# A minibinder against a luciferase-like domain

A leucine ends the target chain, lying in a short tail beyond the last helix and close to a β-strand. This corner of a luciferase-like domain-containing protein from Actinomycetes is the site for a 68-residue minibinder. Every structure and binding outcome described here comes from computation, with no experimental measurement behind it.

Target sequence: MRGPRSLAVSGDVADGTLLAEPVTPAYVRQALTHIAPSRPHRLVAYNIASVHDDPAAARAAVRPALEVVGEPDWRPHITPLLFHDELVSLRSRCDSPREFARALPDEWVGQLAVAGTPRQARSRLADLFDAGVSSAVLAPVGSDCLASLNSLAAVL

Starting binder: MLKVYLENDKRILPIEKDGIIIPVAIPDKLEIDDEDDDNLVWSYENDDFFIGLYKDGDDYDVTSEEYD

In silico complex, binder last:
Amino acid sequence: MRGPRSLAVSGDVADGTLLAEPVTPAYVRQALTHIAPSRPHRLVAYNIASVHDDPAAARAAVRPALEVVGEPDWRPHITPLLFHDELVSLRSRCDSPREFARALPDEWVGQLAVAGTPRQARSRLADLFDAGVSSAVLAPVGSDCLASLNSLAAVL
Amino acid sequence: MLKVYLENDKRILPIEKDGIIIPVAIPDKLEIDDEDDDNLVWSYENDDFFIGLYKDGDDYDVTSEEYD
């Protein structure tokens, strides 16, 4: 899925790739194999994000945004994951995308979004940068922009 | 320098540091955070850096400063 949101970052996205959420390290490595760049390549990775001192609260906040990841259009994002077969099986046992999101194991939520404590979020971001991400976009959840900014700024 | 842009009639502010981008939708009204100084409407600070969001007329500007 490559339908990412617009960014006001001045830059040369034409010489790079923007990956829509969910973006995992495994997905990044696979995408770079397919792109096979012959020179330095800019890769922007979009992920839904929530940061909280209580990691369960952070993960609960992002679950609604993960309703779609079990659907067929998201298979390219899911196929590189070690838990790919389990995720597909879980989706098949659910009657709806909403039920699927509620049933996701918490550790999968933390891999399909940047969701956890500031330390957990920074560790996840490091894994993304190590996989080849140039810029990581942390798309906040919720409607209160300053509250979201305050909590996500702890990752910086 | 970061820029504010419109998406669906909302202003999106991309706060950026060290390859991390936080796109934040700016509400229609923001209170001045301080009796300020330079129209500061929001800030974040720790021992390593300061980030400030400033109102400039009908627009917004972001500055940052690294500490020693």

In the starting model, the binder's third strand pairs with the target strand through backbone hydrogen bonds, Gly19 to target Ala136 and Ile21 to target Ala136 and Leu138. Beside this pairing, binder Ile20, Ile22 and Phe49 gather around the target's terminal Leu156, while binder Trp42 and Tyr44 rest on the last helix.

Each design is made from, and compared with, the best one so far, which we call the template. All mutations are in the binder, and any residue numbered above 68 belongs to the target.

## Design 1

We begin with glutamine in place of Ser43, on the fourth strand. Of the two, template and variant, neither is predicted to be the better binder. Serine only grazes target Asn150, and the longer glutamine does no more, although the pose shifts. This side chain seems to contribute little, and the starting design remains the template.

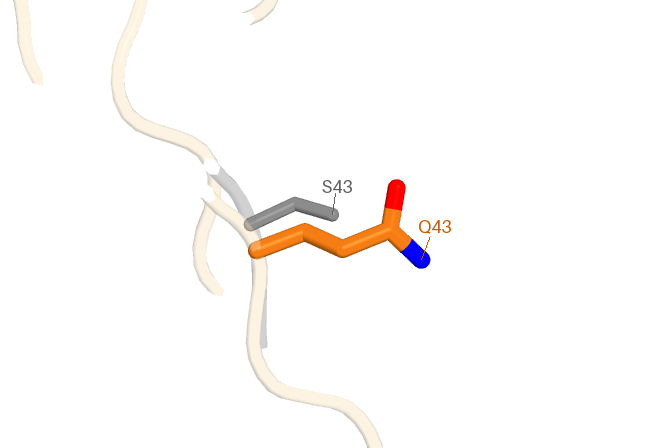
Glutamine in place of Ser43, with the old side chain gray and the new one orange; target residues, blue in these close-ups, are too distant to appear here. The close-ups each come from a single predicted structure, whose polar contacts are dashed; the text follows the consensus of the predictions, so the two can differ.

## Design 2

Given serine in place of Pro23 and isoleucine in place of Pro27, the variant is expected to surpass the template in binding. Pro23 lies against target Val137, Ala139 and Pro140, whereas serine only brushes that stretch. In the following loop, Ile27 gives up the proline's contact with target Cys145, which binder Leu30 picks up. Leu13 also takes over from Ile15 against target Leu149.

Both mutated positions lose packing, so the backbone may be the explanation: proline has no amide hydrogen to donate and fits poorly in a paired strand. Neither mutation can be credited alone, and both enter the template.

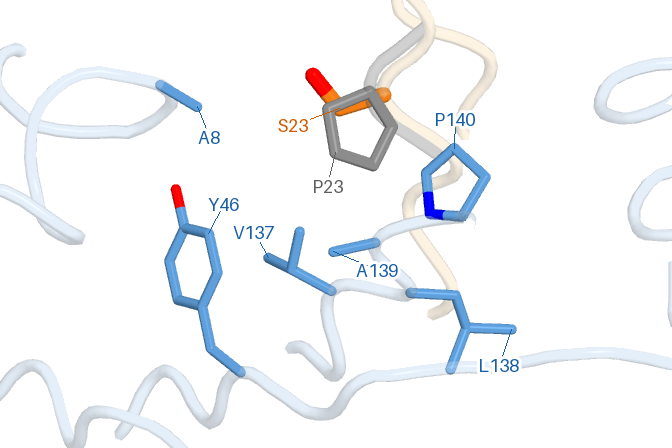
Serine in place of Pro23, beside target Val137, Leu138, Ala139 and Pro140.

## Design 3

Once isoleucine is introduced in place of Ser23 and glutamate in place of Tyr44, the binder is predicted to become much weaker. No reliable pose emerges, so there are no new contacts to read. Isoleucine may crowd the target strand that serine skims, and glutamate puts a charge where an aromatic ring covers target Ala153. Either could be responsible, and the template stands.

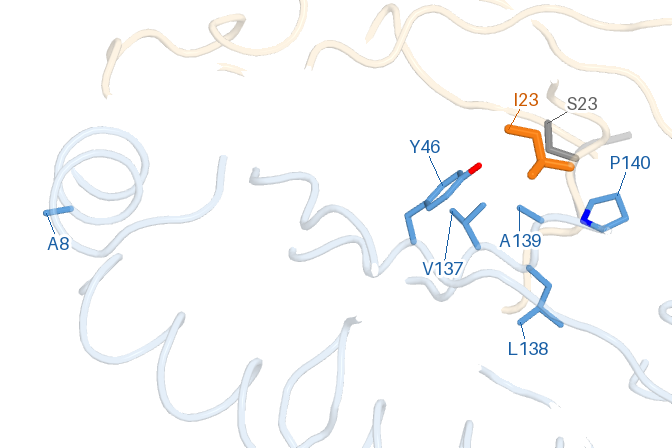
Isoleucine in place of Ser23, with target Tyr46, Val137, Leu138 and Pro140 among the residues drawn.

## Design 4

The predicted outcome of asparagine in place of Asp18 and proline in place of Ser23 is a loss of binding. Either residue at 18 makes only glancing contact with target Phe129. Proline packs against target Val137 again, and two shifts from design 2 reverse: Ile15 displaces Leu13 at target Leu149, and Leu30 leaves target Cys145. This supports the idea that proline suits the strand less well, though the asparagine may contribute. We keep the template.

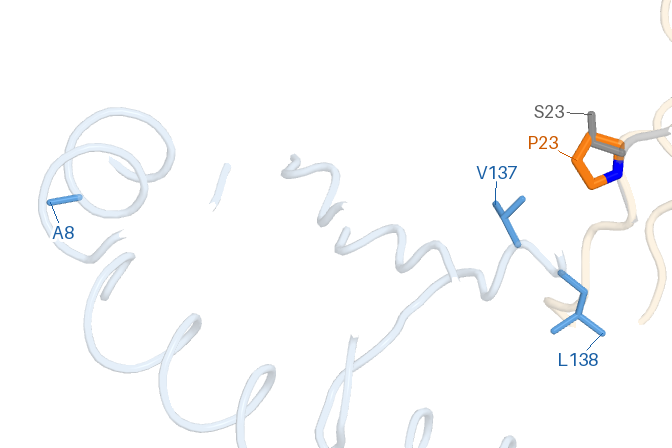
Proline in place of Ser23, near target Ala8, Val137 and Leu138.

## Design 5

Here we have serine in place of Gly19 and phenylalanine in place of Leu30. Of the two binders, the template is predicted to be far better, and it stays. The variant finds no dependable pose. Gly19 hydrogen-bonds to target Ala136 from a loop, where glycine's unusual backbone freedom may matter. Leu30 fits against target Cys145 and Leu146, where a rigid ring might be too large. We cannot separate the two effects.

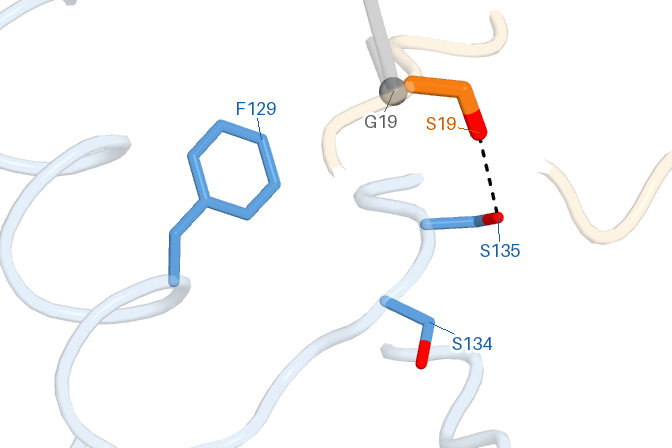
Serine in place of Gly19, with target Phe129, Ser134 and Ser135.

## Design 6

Given isoleucine in place of Pro14, the variant is expected to bind better than the template. Neither residue makes lasting contact with the target, so the contacts offer no explanation. Position 14 is in the second strand, and a β-branched residue may steady the sheet that presents Leu13 and Lys17 to the target. This design becomes the template.

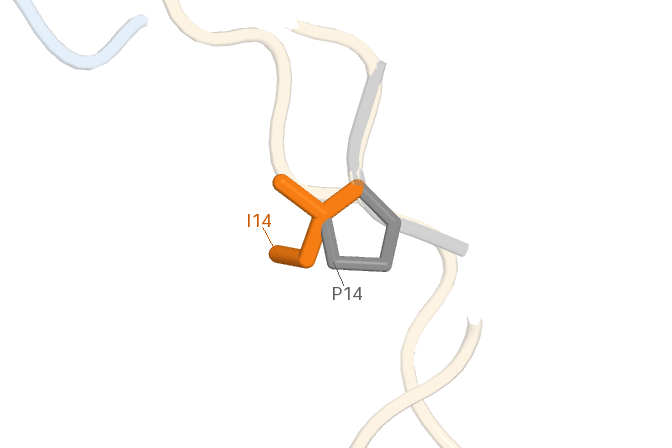
Isoleucine in place of Pro14, with no target residue near enough to draw.

## Design 7

With tryptophan in place of Gly19, the binder is predicted to become weaker. The backbone hydrogen bond to target Ala136 survives, and the indole adds packing against target Phe129. That added contact may not repay the strain of a side chain in this loop, an interpretation that also fits the serine in design 5. The template keeps its glycine.

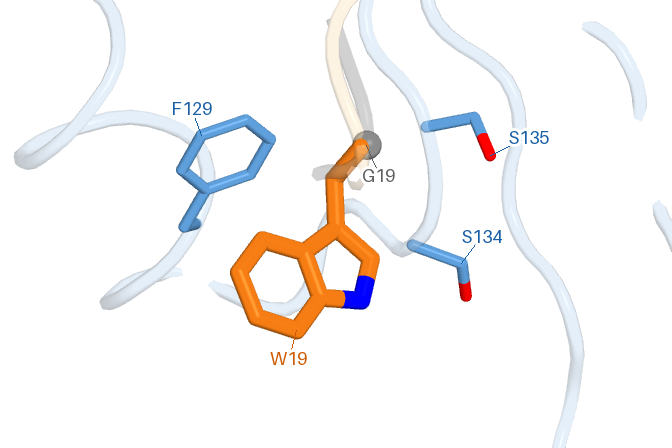
Tryptophan in place of Gly19, beside target Phe129, Ser134 and Ser135.

## Design 8

The computed outcome of threonine in place of Trp42 and asparagine in place of Tyr44 is a large loss of binding. The variant cannot be placed with confidence. In the template, Trp42 covers target Leu146 and Leu149 and hydrogen-bonds to target Asn150, while Tyr44 covers target Ala153. Small polar side chains probably leave this largely nonpolar helix face exposed, though each mutation's share is unknown. Both aromatics stay.

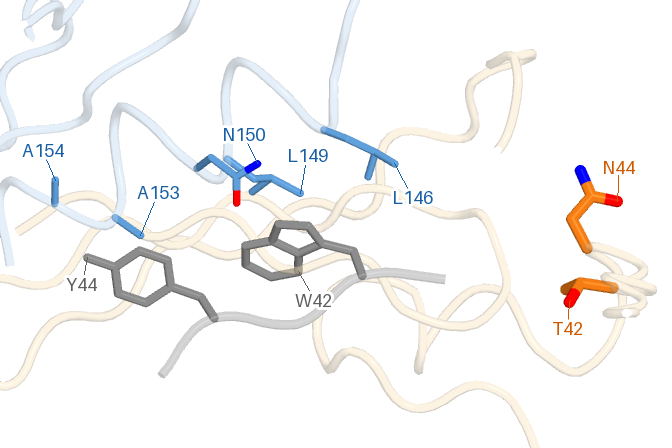
Threonine in place of Trp42 and asparagine in place of Tyr44, overlaid on the earlier pose with target Leu146, Leu149, Asn150 and Ala153.

## Design 9

Next come glutamate in place of Lys10 and glycine in place of Ile26, both in loops. Of template and variant, the better predicted binder is the variant. Position 10 stays clear of the target, Gly26 comes just within reach of target Cys145, and binder Ile20 loses its packing on target Leu138. These contacts do not account for the gain. A more flexible loop or the altered charge might help, and both mutations are carried forward.

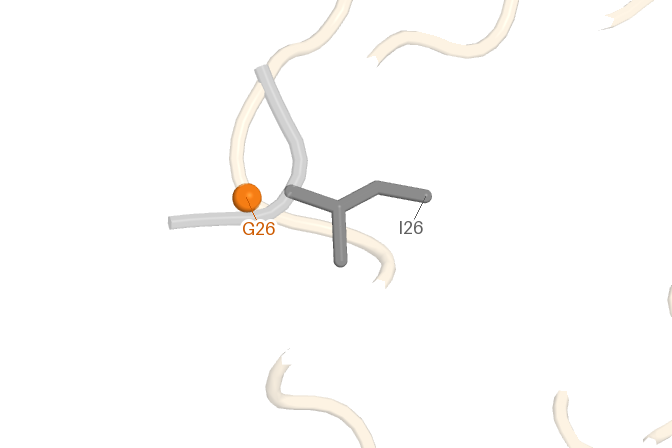
Glycine in place of Ile26, with no target residue close enough to be shown.

## Design 10

Given tyrosine in place of Phe49, on the fifth strand, the variant is expected to fall short of the template in binding. The ring still packs against target Leu156, and the variant gains a hydrogen bond to the backbone of target Ala153. A hydroxyl must shed water to enter a nonpolar site, and the new bond may not cover that cost. Phenylalanine is retained.

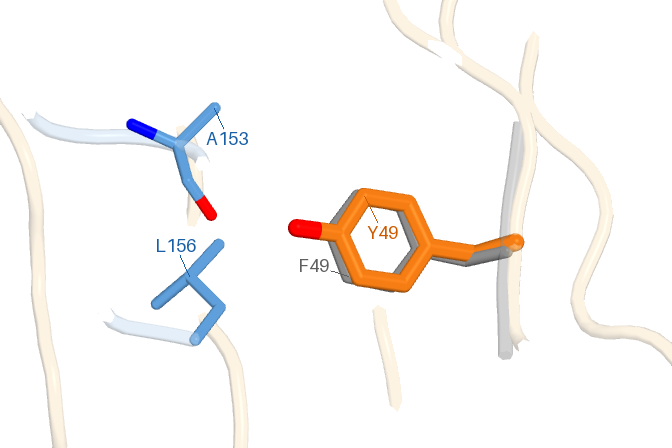
Tyrosine in place of Phe49, next to target Ala153 and Leu156.

## Design 11

Once we put tyrosine in place of Lys17 and proline in place of Ala25, predicted binding is neither appreciably tighter nor weaker. Tyrosine lies against target Leu156 as lysine does, and Pro25 trades alanine's faint contact with target Cys145 for packing on target Pro140. Elsewhere, binder Trp42 and Tyr44 gain contacts while Leu13, Ile20 and Val24 lose some. The exchanges appear to balance, and the template is unchanged.

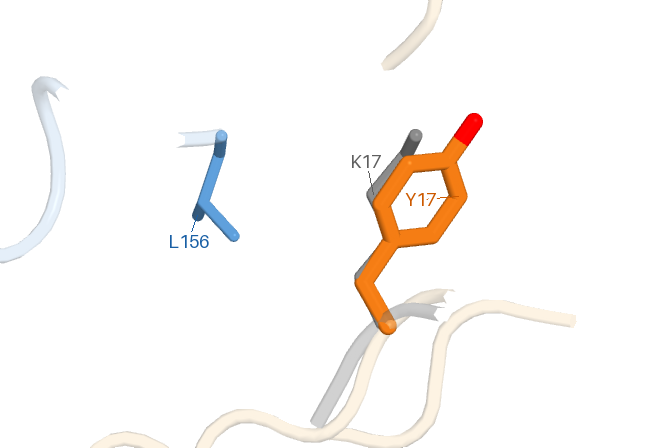
Tyrosine in place of Lys17, beside target Leu156.

## Design 12

The modelled outcome of methionine in place of both Ile21 and Ile22 is a loss of binding. Met21 keeps the backbone hydrogen bonds and the contact with target Val137, but lets go of target Ser135. Met22 reaches further than isoleucine, adding target Leu138 and Val155 to Leu152 and Leu156, while binder Leu13 leaves target Leu149. Two flexible side chains may hold the strand less firmly than two β-branched ones, despite that wider reach. Neither is adopted.

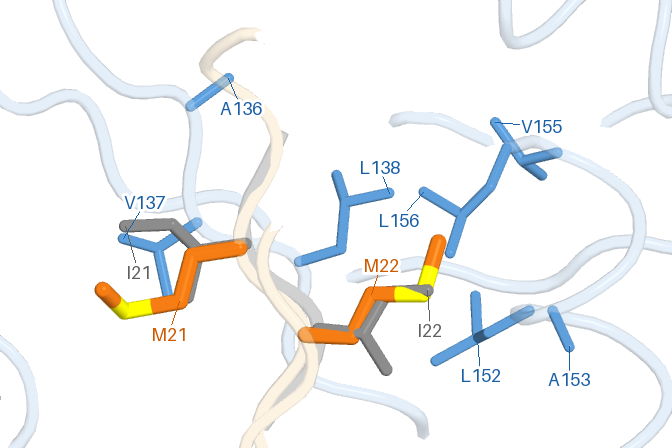
Methionine in place of Ile21 and Ile22, with target Ala136, Val137, Leu138, Leu152, Val155 and Leu156.

## Design 13

This design has lysine in place of Ile22. Of the two binders, the template is predicted to be better by a wide margin. Lysine still meets target Leu152 but loses Leu156, and the pose moves. Binder Leu13 and Ile21 lose packing, and the backbone hydrogen bond that Ser23 makes to target Leu138 in the current template breaks. A charge among these leucines probably cannot be buried, which would disturb the strand pairing too. Isoleucine stays.

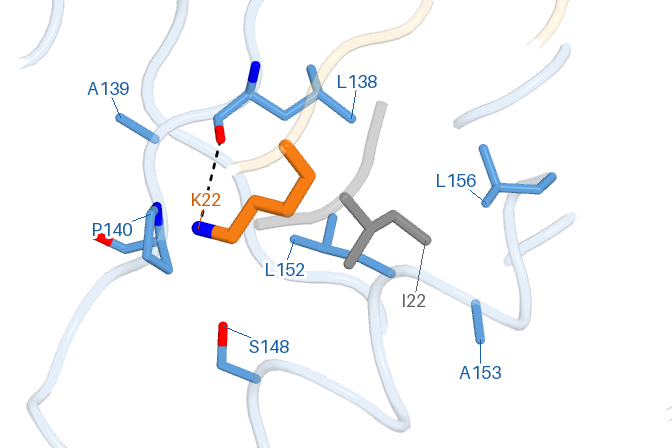
Lysine in place of Ile22, with target Leu138, Leu152 and Leu156 among its surroundings.

## Design 14

Given serine in place of Leu13 and tryptophan in place of Phe49, the variant is expected to bind far less well than the template. Serine abandons target Leu149. Tryptophan touches target Ala153 as well as Leu156, but binder Lys17 yields its place on Leu156 to Glu16, and Val24 leaves target Pro140 and picks up target Ser148. Lost nonpolar cover, an oversized ring, or both may be at work. We keep the template.

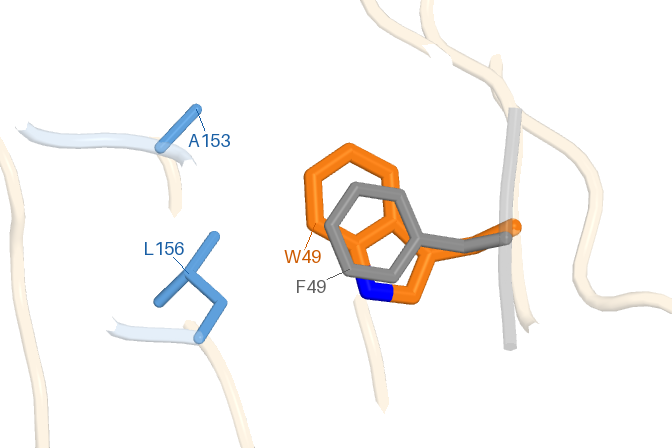
Tryptophan in place of Phe49, against target Ala153 and Leu156.

## Design 15

With asparagine in place of Asp18 and leucine in place of Ser23, the binder is predicted to become weaker. Position 18 again only skims target Phe129. Leucine preserves the backbone hydrogen bond to target Leu138 and adds packing on the target's Tyr46 and Val137, while binder Leu13 slips off target Leu149. Position 23 may prefer a small residue, but Asn18 is shared with design 4 and could explain both results. The template stands.

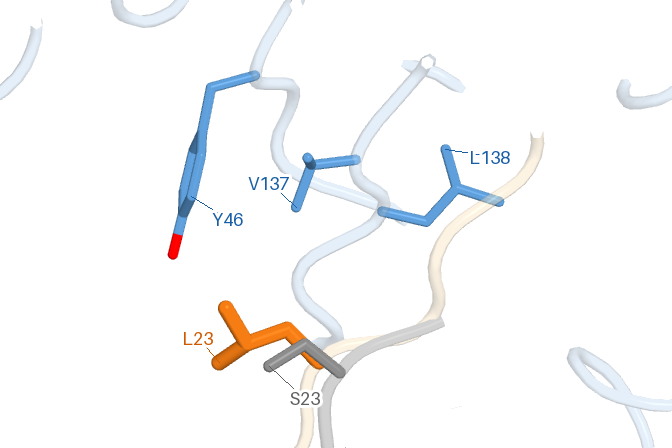
Leucine in place of Ser23, beside target Tyr46, Val137 and Leu138.

## Design 16

The expected outcome of tyrosine in place of Ile15 and valine in place of Ile21 is no real change in binding. Ile15 is already marginal, and tyrosine makes no sustained contact. Valine loses target Ser135 but keeps Val137 and both backbone partners, while neighboring binder residues swap contacts on target Leu149 and Leu156. A smaller β-branched residue thus seems acceptable at 21, but the template is not replaced.

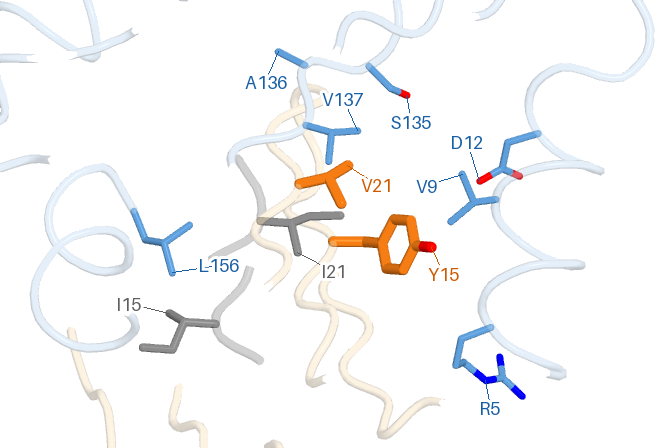
Valine in place of Ile21 and tyrosine in place of Ile15, with target Ser135, Ala136, Val137 and Leu156 among the residues drawn.

## Design 17

Here we put glutamine in place of Ile20. Of template and variant, the template is by far the better predicted binder. Isoleucine bridges target Leu125, Phe129 and Leu156, whereas glutamine retains only Phe129. The pose shifts, and target Ala136 now hydrogen-bonds to binder Ser23 instead of Gly19. The nonpolar side chain appears to hold the strand in register, and it stays.

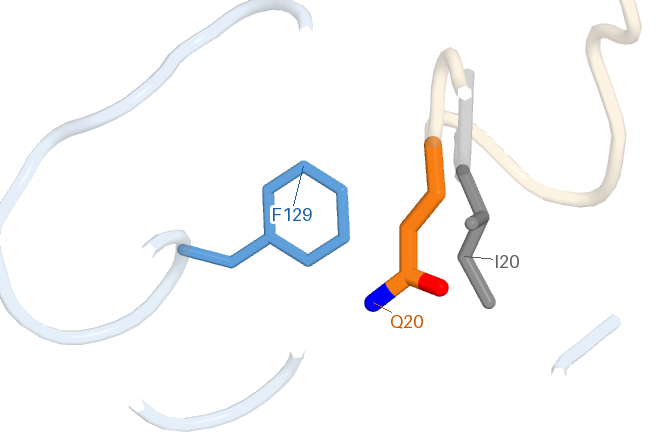
Glutamine in place of Ile20, near target Phe129, with the old binder overlaid on the new pose.

## What this target wants

The best overall is design 9, which has a confidently modelled interface and is predicted to bind far better than the start. It carries glutamate in place of Lys10, isoleucine in place of Pro14 and Pro27, serine in place of Pro23, and glycine in place of Ile26.

Final binder: MLKVYLENDERILIIEKDGIIISVAGIDKLEIDDEDDDNLVWSYENDDFFIGLYKDGDDYDVTSEEYD

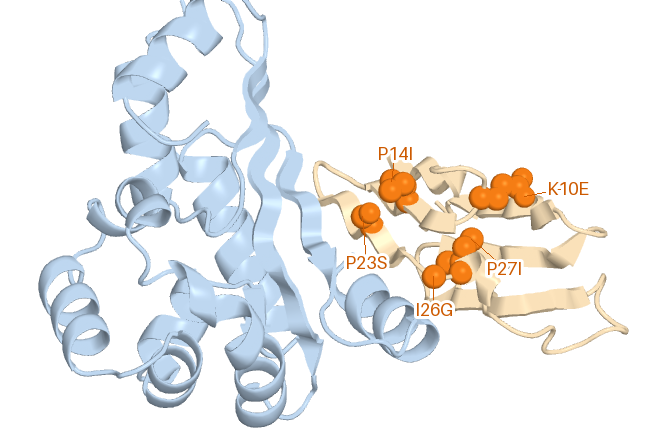
The whole final complex, with the target pale blue, the binder pale orange and the side chains that differ from the start as orange spheres.

The predictions favor a binder strand that pairs with target Ala136 and Leu138 through the backbone at positions 19, 21 and 23. They favor glycine at 19, isoleucine or valine at 21 and, less certainly, a small residue such as serine at 23. The clearest side-chain requirements are nonpolar residues at 20 and 22, where isoleucines meet target Leu125, Phe129, Leu152 and Leu156.

Around that strand, the models favor phenylalanine at 49 against the terminal leucine, which the binder's Lys17 also flanks. Binder Leu13, Val24, Leu30, Trp42 and Tyr44 supply nonpolar cover for the last helix, although none is tested alone.

The predictions argue against polar or charged side chains in the leucine-rich patch, stripping the aromatics from the helix face, and proline at binder position 14 and probably 23. They also caution against adding bulk just to make another contact, since the predicted gains here come with little new packing and may owe more to a well-shaped binder backbone.